The target was prefoldin beta-like protein.

Target sequence: MADQRAHMQSLTDEYQGLQTELTTLISARQKLESQQQENASVKKEFKDLDDDAKIYKLVGPVLLKQETSEAKSTVEGRLEYIEKEIKRIEESIKGIQEKSEGKKMQIMQLQNQMQPAQP

Starting nanobody (VHH), numbered sequentially along the chain: DVQLVESGGGLVQPGGSLRLSCAASGDGAKFYLMGWYRQAPGKQRELVATITDGGIINYADSVKGRFTISRDNAKNTVYLQMNSLRPEDTAVYYCNAFLTLVPGILREYWGQGTLVTVSS

Backbone model:
């Protein structure tokens, strides 16, 4: 009885830790997904870039004319970064969800074992 | 593909008012800076007013107190309310906007212009 009670507390603590981690990852994903929604318009405009495109770097309040090739490298790098990070976070979320489900099942099994058999 | 479409130009008497609108196309597009420039016959294009996505506004001295710029970020639309119009305000008015490609990198767009004529 004392060993089962300590085990239950350990599983519950682990489950709560996993839920906290999951909330953090979901919040981070939502922030990146907002940035990715903006990227759909950017990708269209980026594919249509030509020599006449006027690209600027914003440094504080100042707009500095920028060469198209340098701007392309910067934009491509940031778009690729966002896509990679979303995939990484989604994989982490899946892993945490699987661990959480496993802990939940272990808790339920231990609860059944701890049920009073007879008054 | 972003396009800027101006409207609201026309003929008006001195002392009159007009409201210009400029709608920017593009699903999910974010514009840092939007504004208005004008070009009178025989003159160079000049700044009229600009507004950032955070609401920071700048006016040319010649229009302060008479013109008001505003924007609706949800509609990607910028407006210019022009009051107390004078003959020297006669010009083609151009919409200008800077699309945010990524934070800190912007692409400039121009509209085709709308004519404002202030005459008796």
């Amino acid at each position: 009885m004392a060993d089962q009670r300590a085990h239950m507390q350990s599983l519950t603590d682990e489950y709560q830790g996993l839920q906290t981690e999951l909330t953090t990852l979901i919040s981070a994903r939502q922030k990146l997904e907002s940035q990715q929604q903006e990227n759909a318009s950017v990708k269209k405009e980026f594919k249509d870039l030509d020599d006449d495109a006027k690209i600027y770097k914003l440094v504080g309040p100042v707009l500095l004319k920028q060469e198209t090739s340098e701007a392309k490298s910067t934009v491509e790098g940031r778009l690729e970064y966002i896509e990679k990070e979303i995939k990484r976070i989604e994989e982490s979320i899946k892993g945490i969800q699987e661990k959480s489900e496993g802990k939940k099942m272990q808790i339920m099994q231990l609860q059944n074992q701890m049920q009073p058999a007879q008054p | 593909d972003v396009q800027l479409v101006e409207s609201g130009g026309g003929l008006v008497q001195p002392g009159g008012s007009l409201r210009l609108s400029c709608a920017a196309s593009g699903d999910g597009a974010k514009f840092y800076l939007m504004g208005w420039y004008r070009q009178a016959p025989g003159k160079q294009r000049e700044l009229v007013a600009t507004i950032t996505d955070g609401g920071i506004i700048n006016y040319a001295d010649s229009v302060k107190g008479r013109f008001t710029i505003s924007r609706d970020n949800a509609k990607n639309t910028v407006y210019l309310q022009m009051n107390s119009l004078r003959p020297e305000d006669t010009a083609v008015y151009y919409c200008n906007a800077f699309l945010t490609l990524v934070p800190g990198i912007l692409r400039e767009y121009w509209g085709q212009g709308t004519l404002v004529t202030v005459s008796s």

All structures and outcomes described here were computed predictions, and none was confirmed by experiment.

The first candidate carried L106F in the binder's CDR3, where Leu106 formed a main-chain hydrogen bond with target Tyr56. The edit was predicted to be neutral, and the starting design was kept. Phe106 preserved the bond and added packing against target Leu58 and Leu63. Nearby, binder Arg107 reached target Ala53, while binder Ile105 left target Lys57. Extra hydrophobic bulk at this strand position apparently offered no net gain.

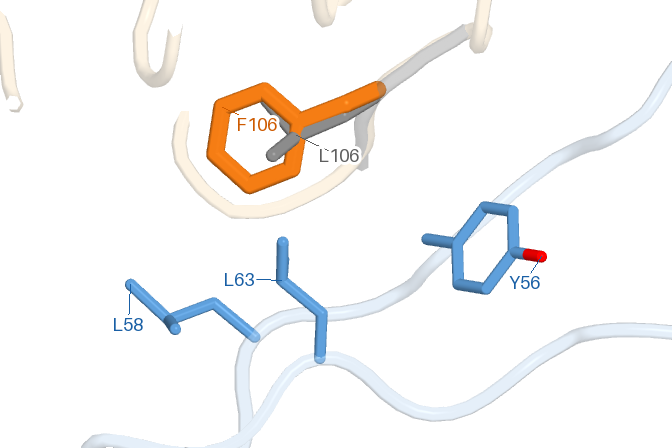
L106F beside target Tyr56, Leu58 and Leu63, with the old side chain gray, the new one orange and target residues blue. Dashes in these pictures mark polar contacts in a single prediction; the text follows the consensus of the predictions, so the two can differ.

Y32N, F98D and Y109R together replaced three aromatic binder residues. Tyr32 had rested on target Leu58, Phe98 had packed against target Tyr56 and Leu63, and Tyr109 had hydrogen-bonded to target Glu45. This candidate was a far poorer predicted binder than the start and could not be placed reliably on the target. Polar or charged groups probably suited the hydrophobic strand surface badly, although no single edit could be blamed.

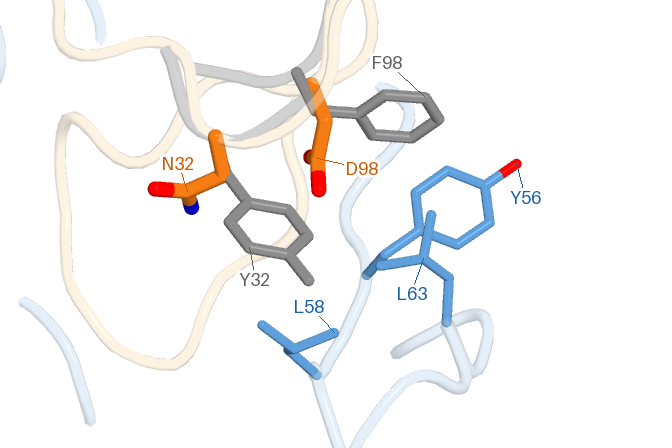
F98D and Y32N laid onto the earlier design's pose, with target Tyr56, Leu58 and Leu63.

The next edits were L33F, E108D and Y109L. Binder Leu33 had grazed target Leu63, and Tyr109 had bonded to target Glu45. Binder Glu108 had paired its backbone with target Lys54, lain against Lys54 and Tyr56, and hydrogen-bonded to that tyrosine. Predicted affinity fell sharply. No dependable complex emerged, so the shorter reach of aspartate and the loss of the tyrosine hydroxyl remained only possible causes.

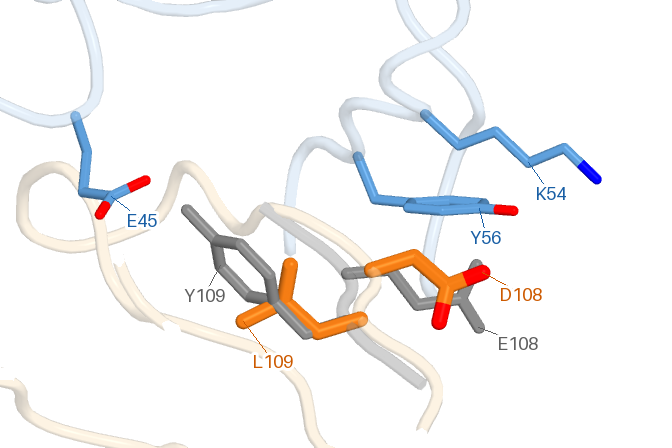
E108D and Y109L near target Glu45, Lys54 and Tyr56.

Another candidate combined I57T, L99R and L106S. In the binder, Ile57 of CDR2 had made no consistent contact, Leu99 had leaned on target Glu45, and Leu106 had paired with the backbone of target Tyr56. The combination underperformed the starting design in silico. Its binding geometry was uncertain, leaving no contacts to explain the decline.

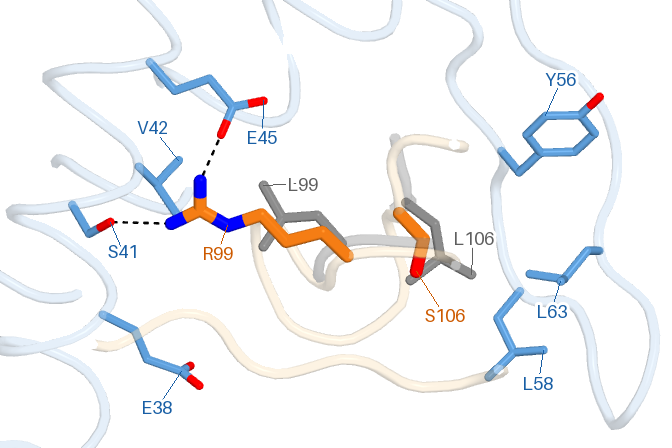
L106S and L99R with target residues including Val42, Glu45, Tyr56 and Leu63.

L106N changed only binder Leu106, whose contact was the backbone bond to target Tyr56. Predicted affinity rose, and this became the best design so far. Asn106 kept the bond and packed against target Tyr56 and Leu63. Binder Tyr32 gained contact with target Pro61 and Leu63, including a hydrogen bond to the Pro61 backbone. Binder Asp1 lost its bond to target Glu45 but also escaped the like charges of Glu45 and Asp48. The benefit may therefore have come partly from a resettling of the whole binder.

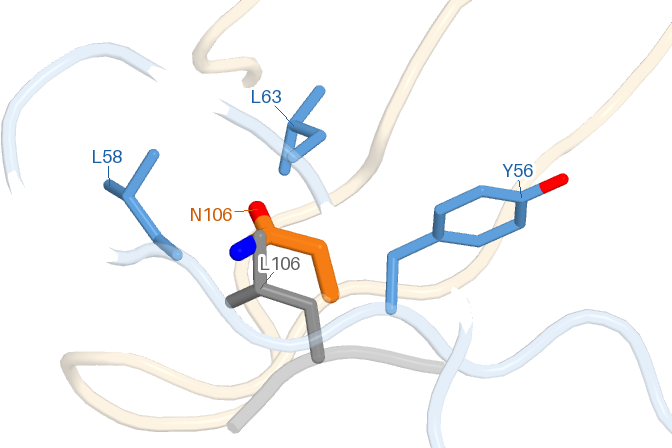
L106N beside target Tyr56, Leu58 and Leu63.

With Asn106 carried forward, Y32S, L101A, P103H and G104R were tried together. Binder Tyr32 had touched target Leu58, Pro61 and Leu63, and Leu101 had covered target Val42 and Phe46. The backbones of binder Pro103 and Gly104 had bonded to target Arg78 and Leu58, respectively. The set was predicted to be severely damaging and gave no trustworthy binding mode. Shortening the packing side chains while replacing proline and glycine plausibly disturbed both the contact surface and the loop's shape.

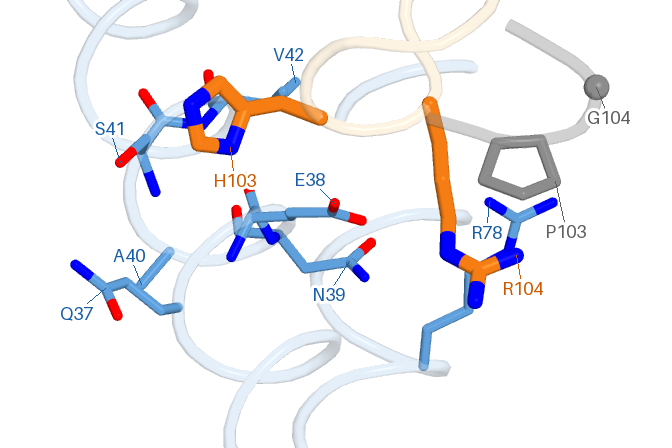
P103H and G104R laid onto the earlier design's pose, with target Gln37 through Val42 and Arg78.

L101V, G104N, I105L and N106S all lay in CDR3. Leu101 had contacted target Val42 and Phe46, Gly104 had paired with target Leu58, Ile105 had touched target Thr74, and Asn106 had engaged target Tyr56 and Leu63. The result was a poorer predicted binder than the best design so far. The backbone bonds survived, and Leu105 reached target Phe46, Ile55, Lys57 and Ala71. However, Val101 only brushed its partners, Ser106 lost the side-chain packing, and binder Val102 left target Glu38 and Asn39. Binder Tyr32 also left target Pro61. These losses likely outweighed the new packing.

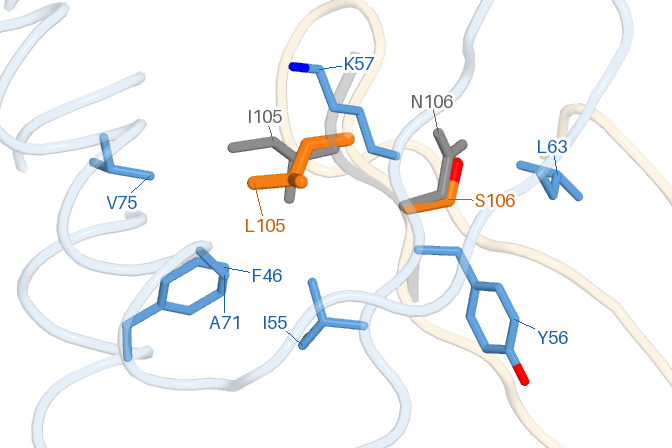
I105L and N106S with target residues including Phe46, Ile55, Tyr56, Lys57 and Ala71.

F98Y added a hydroxyl to binder Phe98, which sat against target Tyr56 and Leu63. This single edit was predicted to be strongly deleterious. The binder had no well-defined placement afterward. A polar group may have been hard to accommodate in this particular design, but no contacts were available to test that idea.

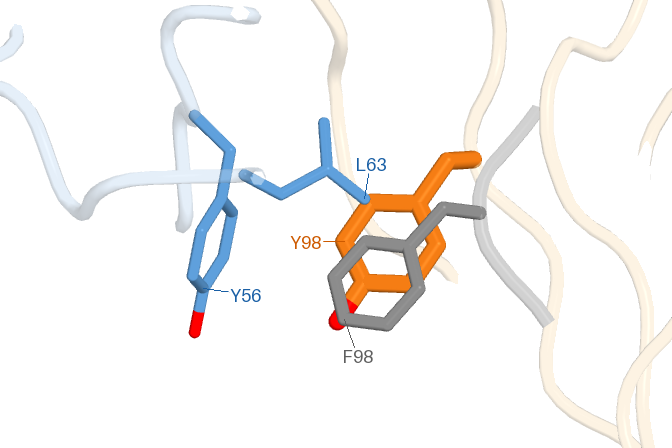
F98Y beside target Tyr56 and Leu63.

R107E reversed the charge of binder Arg107, which lay against target Ile55 in the best design so far. Predicted affinity fell steeply, and the complex could not be modelled with confidence. Because the arginine had formed a salt bridge with target Glu45 in the starting design, repulsion between glutamates was a reasonable explanation.

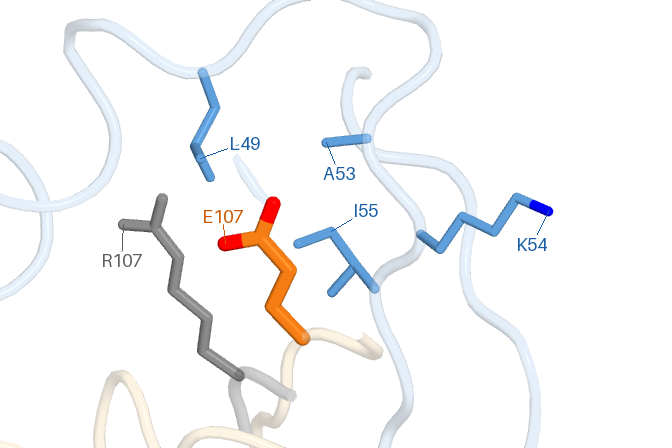
R107E near target Leu49, Ala53, Lys54 and Ile55.

Y32F, F98L, L101F and N106D came next. Binder Tyr32 had bonded to the target Pro61 backbone and touched Leu58, Pro61 and Leu63. Binder Phe98 and Asn106 had shared target Tyr56 and Leu63, while Leu101 had met target Val42 and Phe46. This candidate greatly underperformed in silico, with no reliable docking arrangement. A lost hydroxyl, altered side-chain shapes or a charge beside hydrophobic residues could each have contributed.

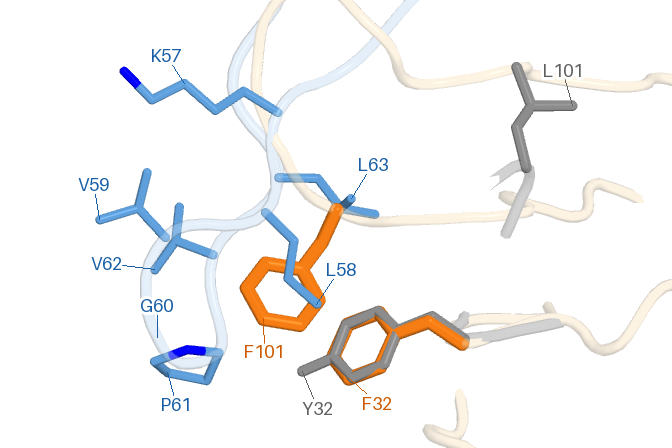
L101F and Y32F laid onto the earlier design's pose, with target Lys57 through Leu63.

The Asn106 design then received L99R, V102L, I105M and N106L. Binder Leu99 had no stable partner in it, Val102 touched target Glu38 and Asn39, Ile105 touched target Thr74, and Asn106 engaged target Tyr56 and Leu63. The candidate was a better predicted binder, and all four edits were carried forward.

Arg99 formed a salt bridge with target Glu45, as did binder Arg107. Leu102 extended its contacts to target Val42, and Met105 settled among the target's helical residues Phe46, Ala71, Thr74 and Val75. The restored Leu106 kept the backbone bond and met target Leu58 and Leu63, although binder Tyr32 lost target Pro61 and Leu63. Charge pairing and fuller hydrophobic packing probably drove the gain, but their shares could not be separated. L99R had, after all, also appeared in an earlier combination that underperformed.

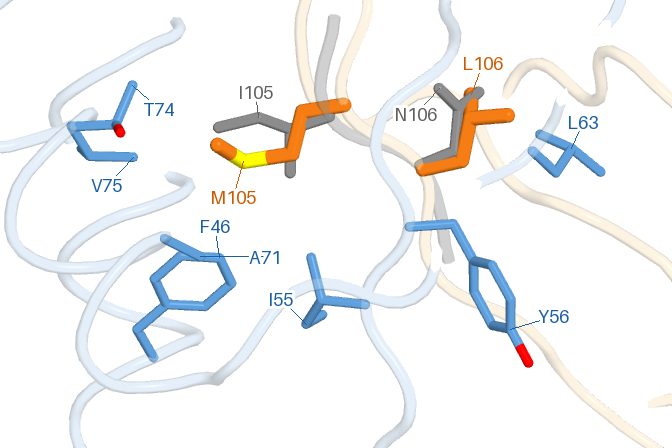
I105M and N106L with target Phe46, Ile55, Tyr56, Leu63, Ala71, Thr74 and Val75.

L106W, E108D and Y109N were made on this new background. Binder Leu106 had paired with target Tyr56 and covered Leu58 and Leu63, Glu108 had hydrogen-bonded to target Lys54 and Tyr56, and Tyr109 had skimmed target Glu45. The edits were predicted to be deleterious. Trp106 spread across target Tyr56, Lys57, Leu58 and Leu63, but the backbone bond between binder Gly104 and target Leu58 disappeared. Asp108 also lacked the hydrogen bond to target Tyr56. Broader packing seemingly did not repay the lost bonds.

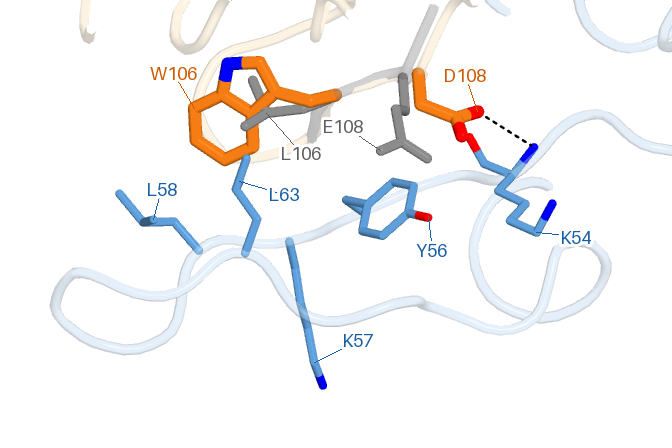
L106W and E108D with target Lys54, Tyr56, Lys57, Leu58 and Leu63.

Another set comprised L33I, L102N, L106V and Y109H. Binder Leu102 had lain against target Glu38, Asn39 and Val42, and Leu106 against target Leu58 and Leu63. Binder Leu33 and Tyr109 had only grazed target Leu63 and Glu45, respectively. Predicted affinity fell. Asn102 exchanged its packing for a hydrogen bond to target Asn39, while Val106 stayed paired with target Tyr56 and packed there instead of on the leucines. Reduced hydrophobic coverage was the likely cost.

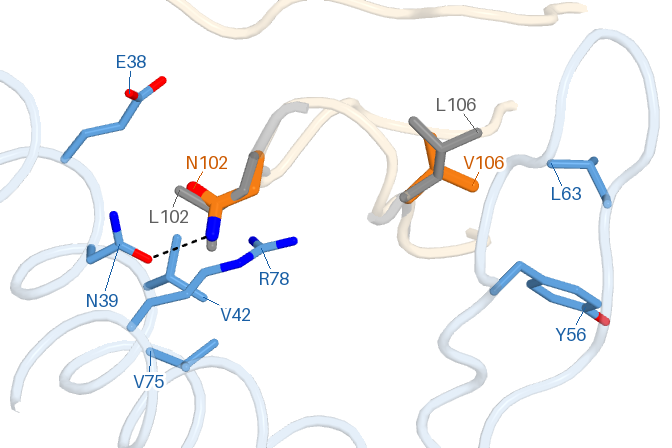
L102N and L106V with target residues including Glu38, Asn39, Val42, Tyr56 and Leu63.

F31Y and T100V, at binder positions without persistent contacts, were combined with the reversions L102V and M105I. Leu102 had contacted target Glu38, Asn39 and Val42, and Met105 had contacted target Phe46, Ala71, Thr74 and Val75. This was a much poorer predicted binder than the best design so far. Val102 shifted to target Val75 and Arg78, and Ile105 reached only target Lys57 and Thr74. New hydrogen bonds elsewhere, to target Ser41 and Glu45, did not compensate. The pattern suggested that beta-branched residues fitted the helical surface less well than leucine and methionine.

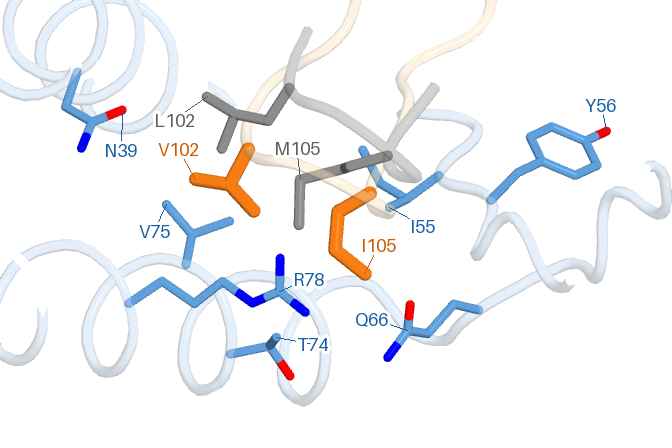
M105I and L102V with target residues including Asn39, Ile55, Thr74, Val75 and Arg78.

F98Y, G104D and L106M were then introduced together. Binder Phe98 had rested on target Tyr56 and Leu63, and Gly104 had paired with the target Leu58 backbone. Binder Leu106 had paired with target Tyr56 while touching Leu58 and Leu63. The candidate outperformed the best design so far in silico and replaced it.

Asp104 retained the backbone bond and added a salt bridge to target Arg78. Tyr98 and Met106 kept their predecessors' contacts, and binder Met105 gained target Ile55. The salt bridge was a plausible source of the benefit, though G104D was never tested alone. F98Y had been strongly deleterious by itself in an earlier design, so its predicted effect appeared to depend on the surrounding residues.

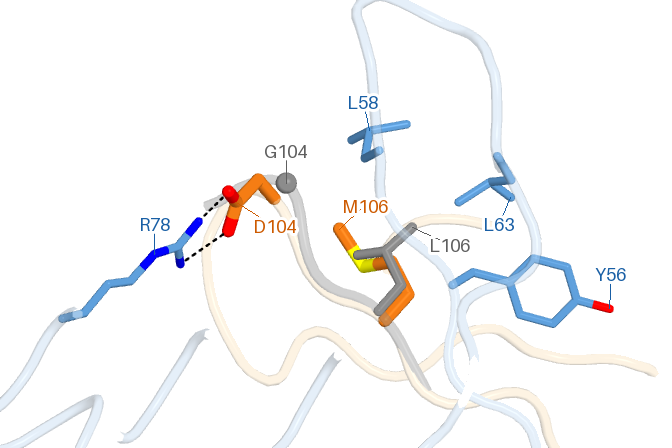
L106M and G104D with target Tyr56, Leu58, Leu63 and Arg78.

L33Y, L102P, D104A and E108D followed on that design. Binder Leu33 had brushed target Leu63, Leu102 had covered target Glu38, Asn39 and Val42, Asp104 had bonded to target Leu58 and Arg78, and Glu108 had engaged target Lys54 and Tyr56. The combination was predicted to be highly damaging, and its position on the target was unresolved. Alanine could not form the salt bridge, and proline may have distorted the loop, but the other edits could also have mattered.

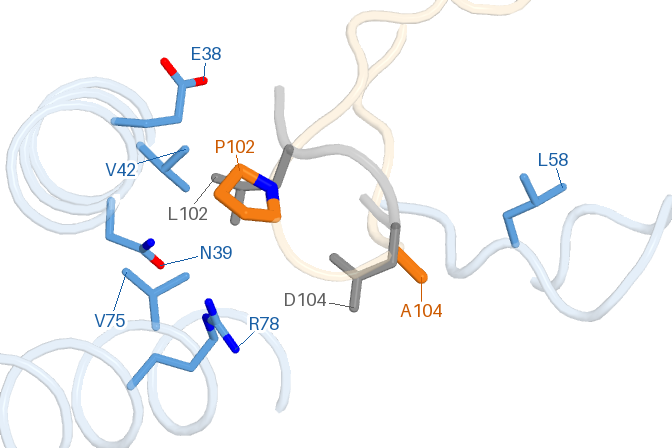
L102P and D104A with target Glu38, Asn39, Val42, Leu58, Val75 and Arg78.

L102I moved the side-chain branch of binder Leu102, which touched target Glu38, Asn39 and Val42. Predicted affinity fell, so leucine stayed. Ile102 still met target Glu38 and Asn39 but lost Val42. Since the two side chains are isomers, shape and reach probably mattered here beyond hydrophobicity alone.

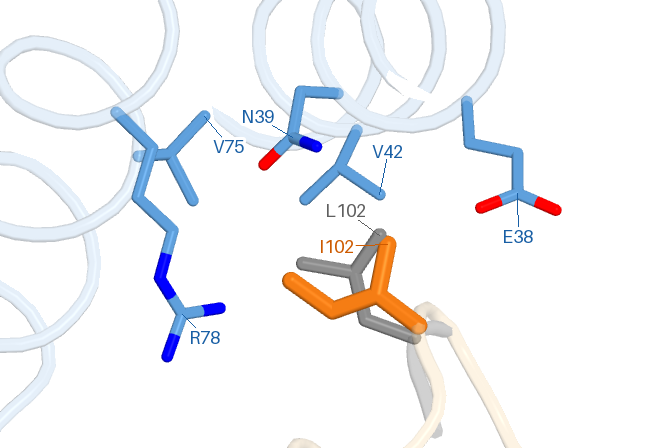
L102I with target Glu38, Asn39, Val42, Val75 and Arg78.

The best design overall carried F98Y, L99R, V102L, G104D, I105M and L106M relative to the start. It was a far better predicted binder than the starting nanobody, with a confidently modelled interface.

Final sequence: DVQLVESGGGLVQPGGSLRLSCAASGDGAKFYLMGWYRQAPGKQRELVATITDGGIINYADSVKGRFTISRDNAKNTVYLQMNSLRPEDTAVYYCNAYRTLLPDMMREYWGQGTLVTVSS

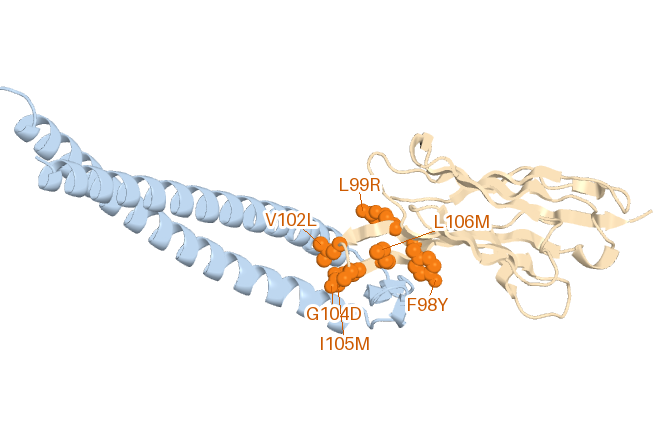
The whole final complex, with the target pale blue, the binder pale orange and side chains that differ from the start as orange spheres.

Taken together, the predictions favored a CDR3 that paired with the target's strand, using the backbones of binder positions 104, 106 and 108 to bond with target Leu58, Tyr56 and Lys54. Against the target's helices, they favored hydrophobic side chains with sufficient reach: Leu101 and Leu102 around target Val42, and flexible Met105 among target Phe46, Ala71, Thr74 and Val75. The strand surface of target Tyr56, Leu58 and Leu63 was best served by aromatic residues at binder positions 32 and 98. Position 106 was more permissive, with asparagine, leucine and methionine each appearing in an improved design.

The favored charges complemented the target, with binder Arg99 and Arg107 facing target Glu45 and binder Asp104 facing target Arg78. Single edits argued against glutamate at 107 and isoleucine at 102, and supported caution with Tyr98, which succeeded only alongside other changes. Combined edits gave less direct grounds for avoiding small polar replacements of the aromatics, shorter side chains at 101 and 102, serine at 106 and aspartate in place of Glu108.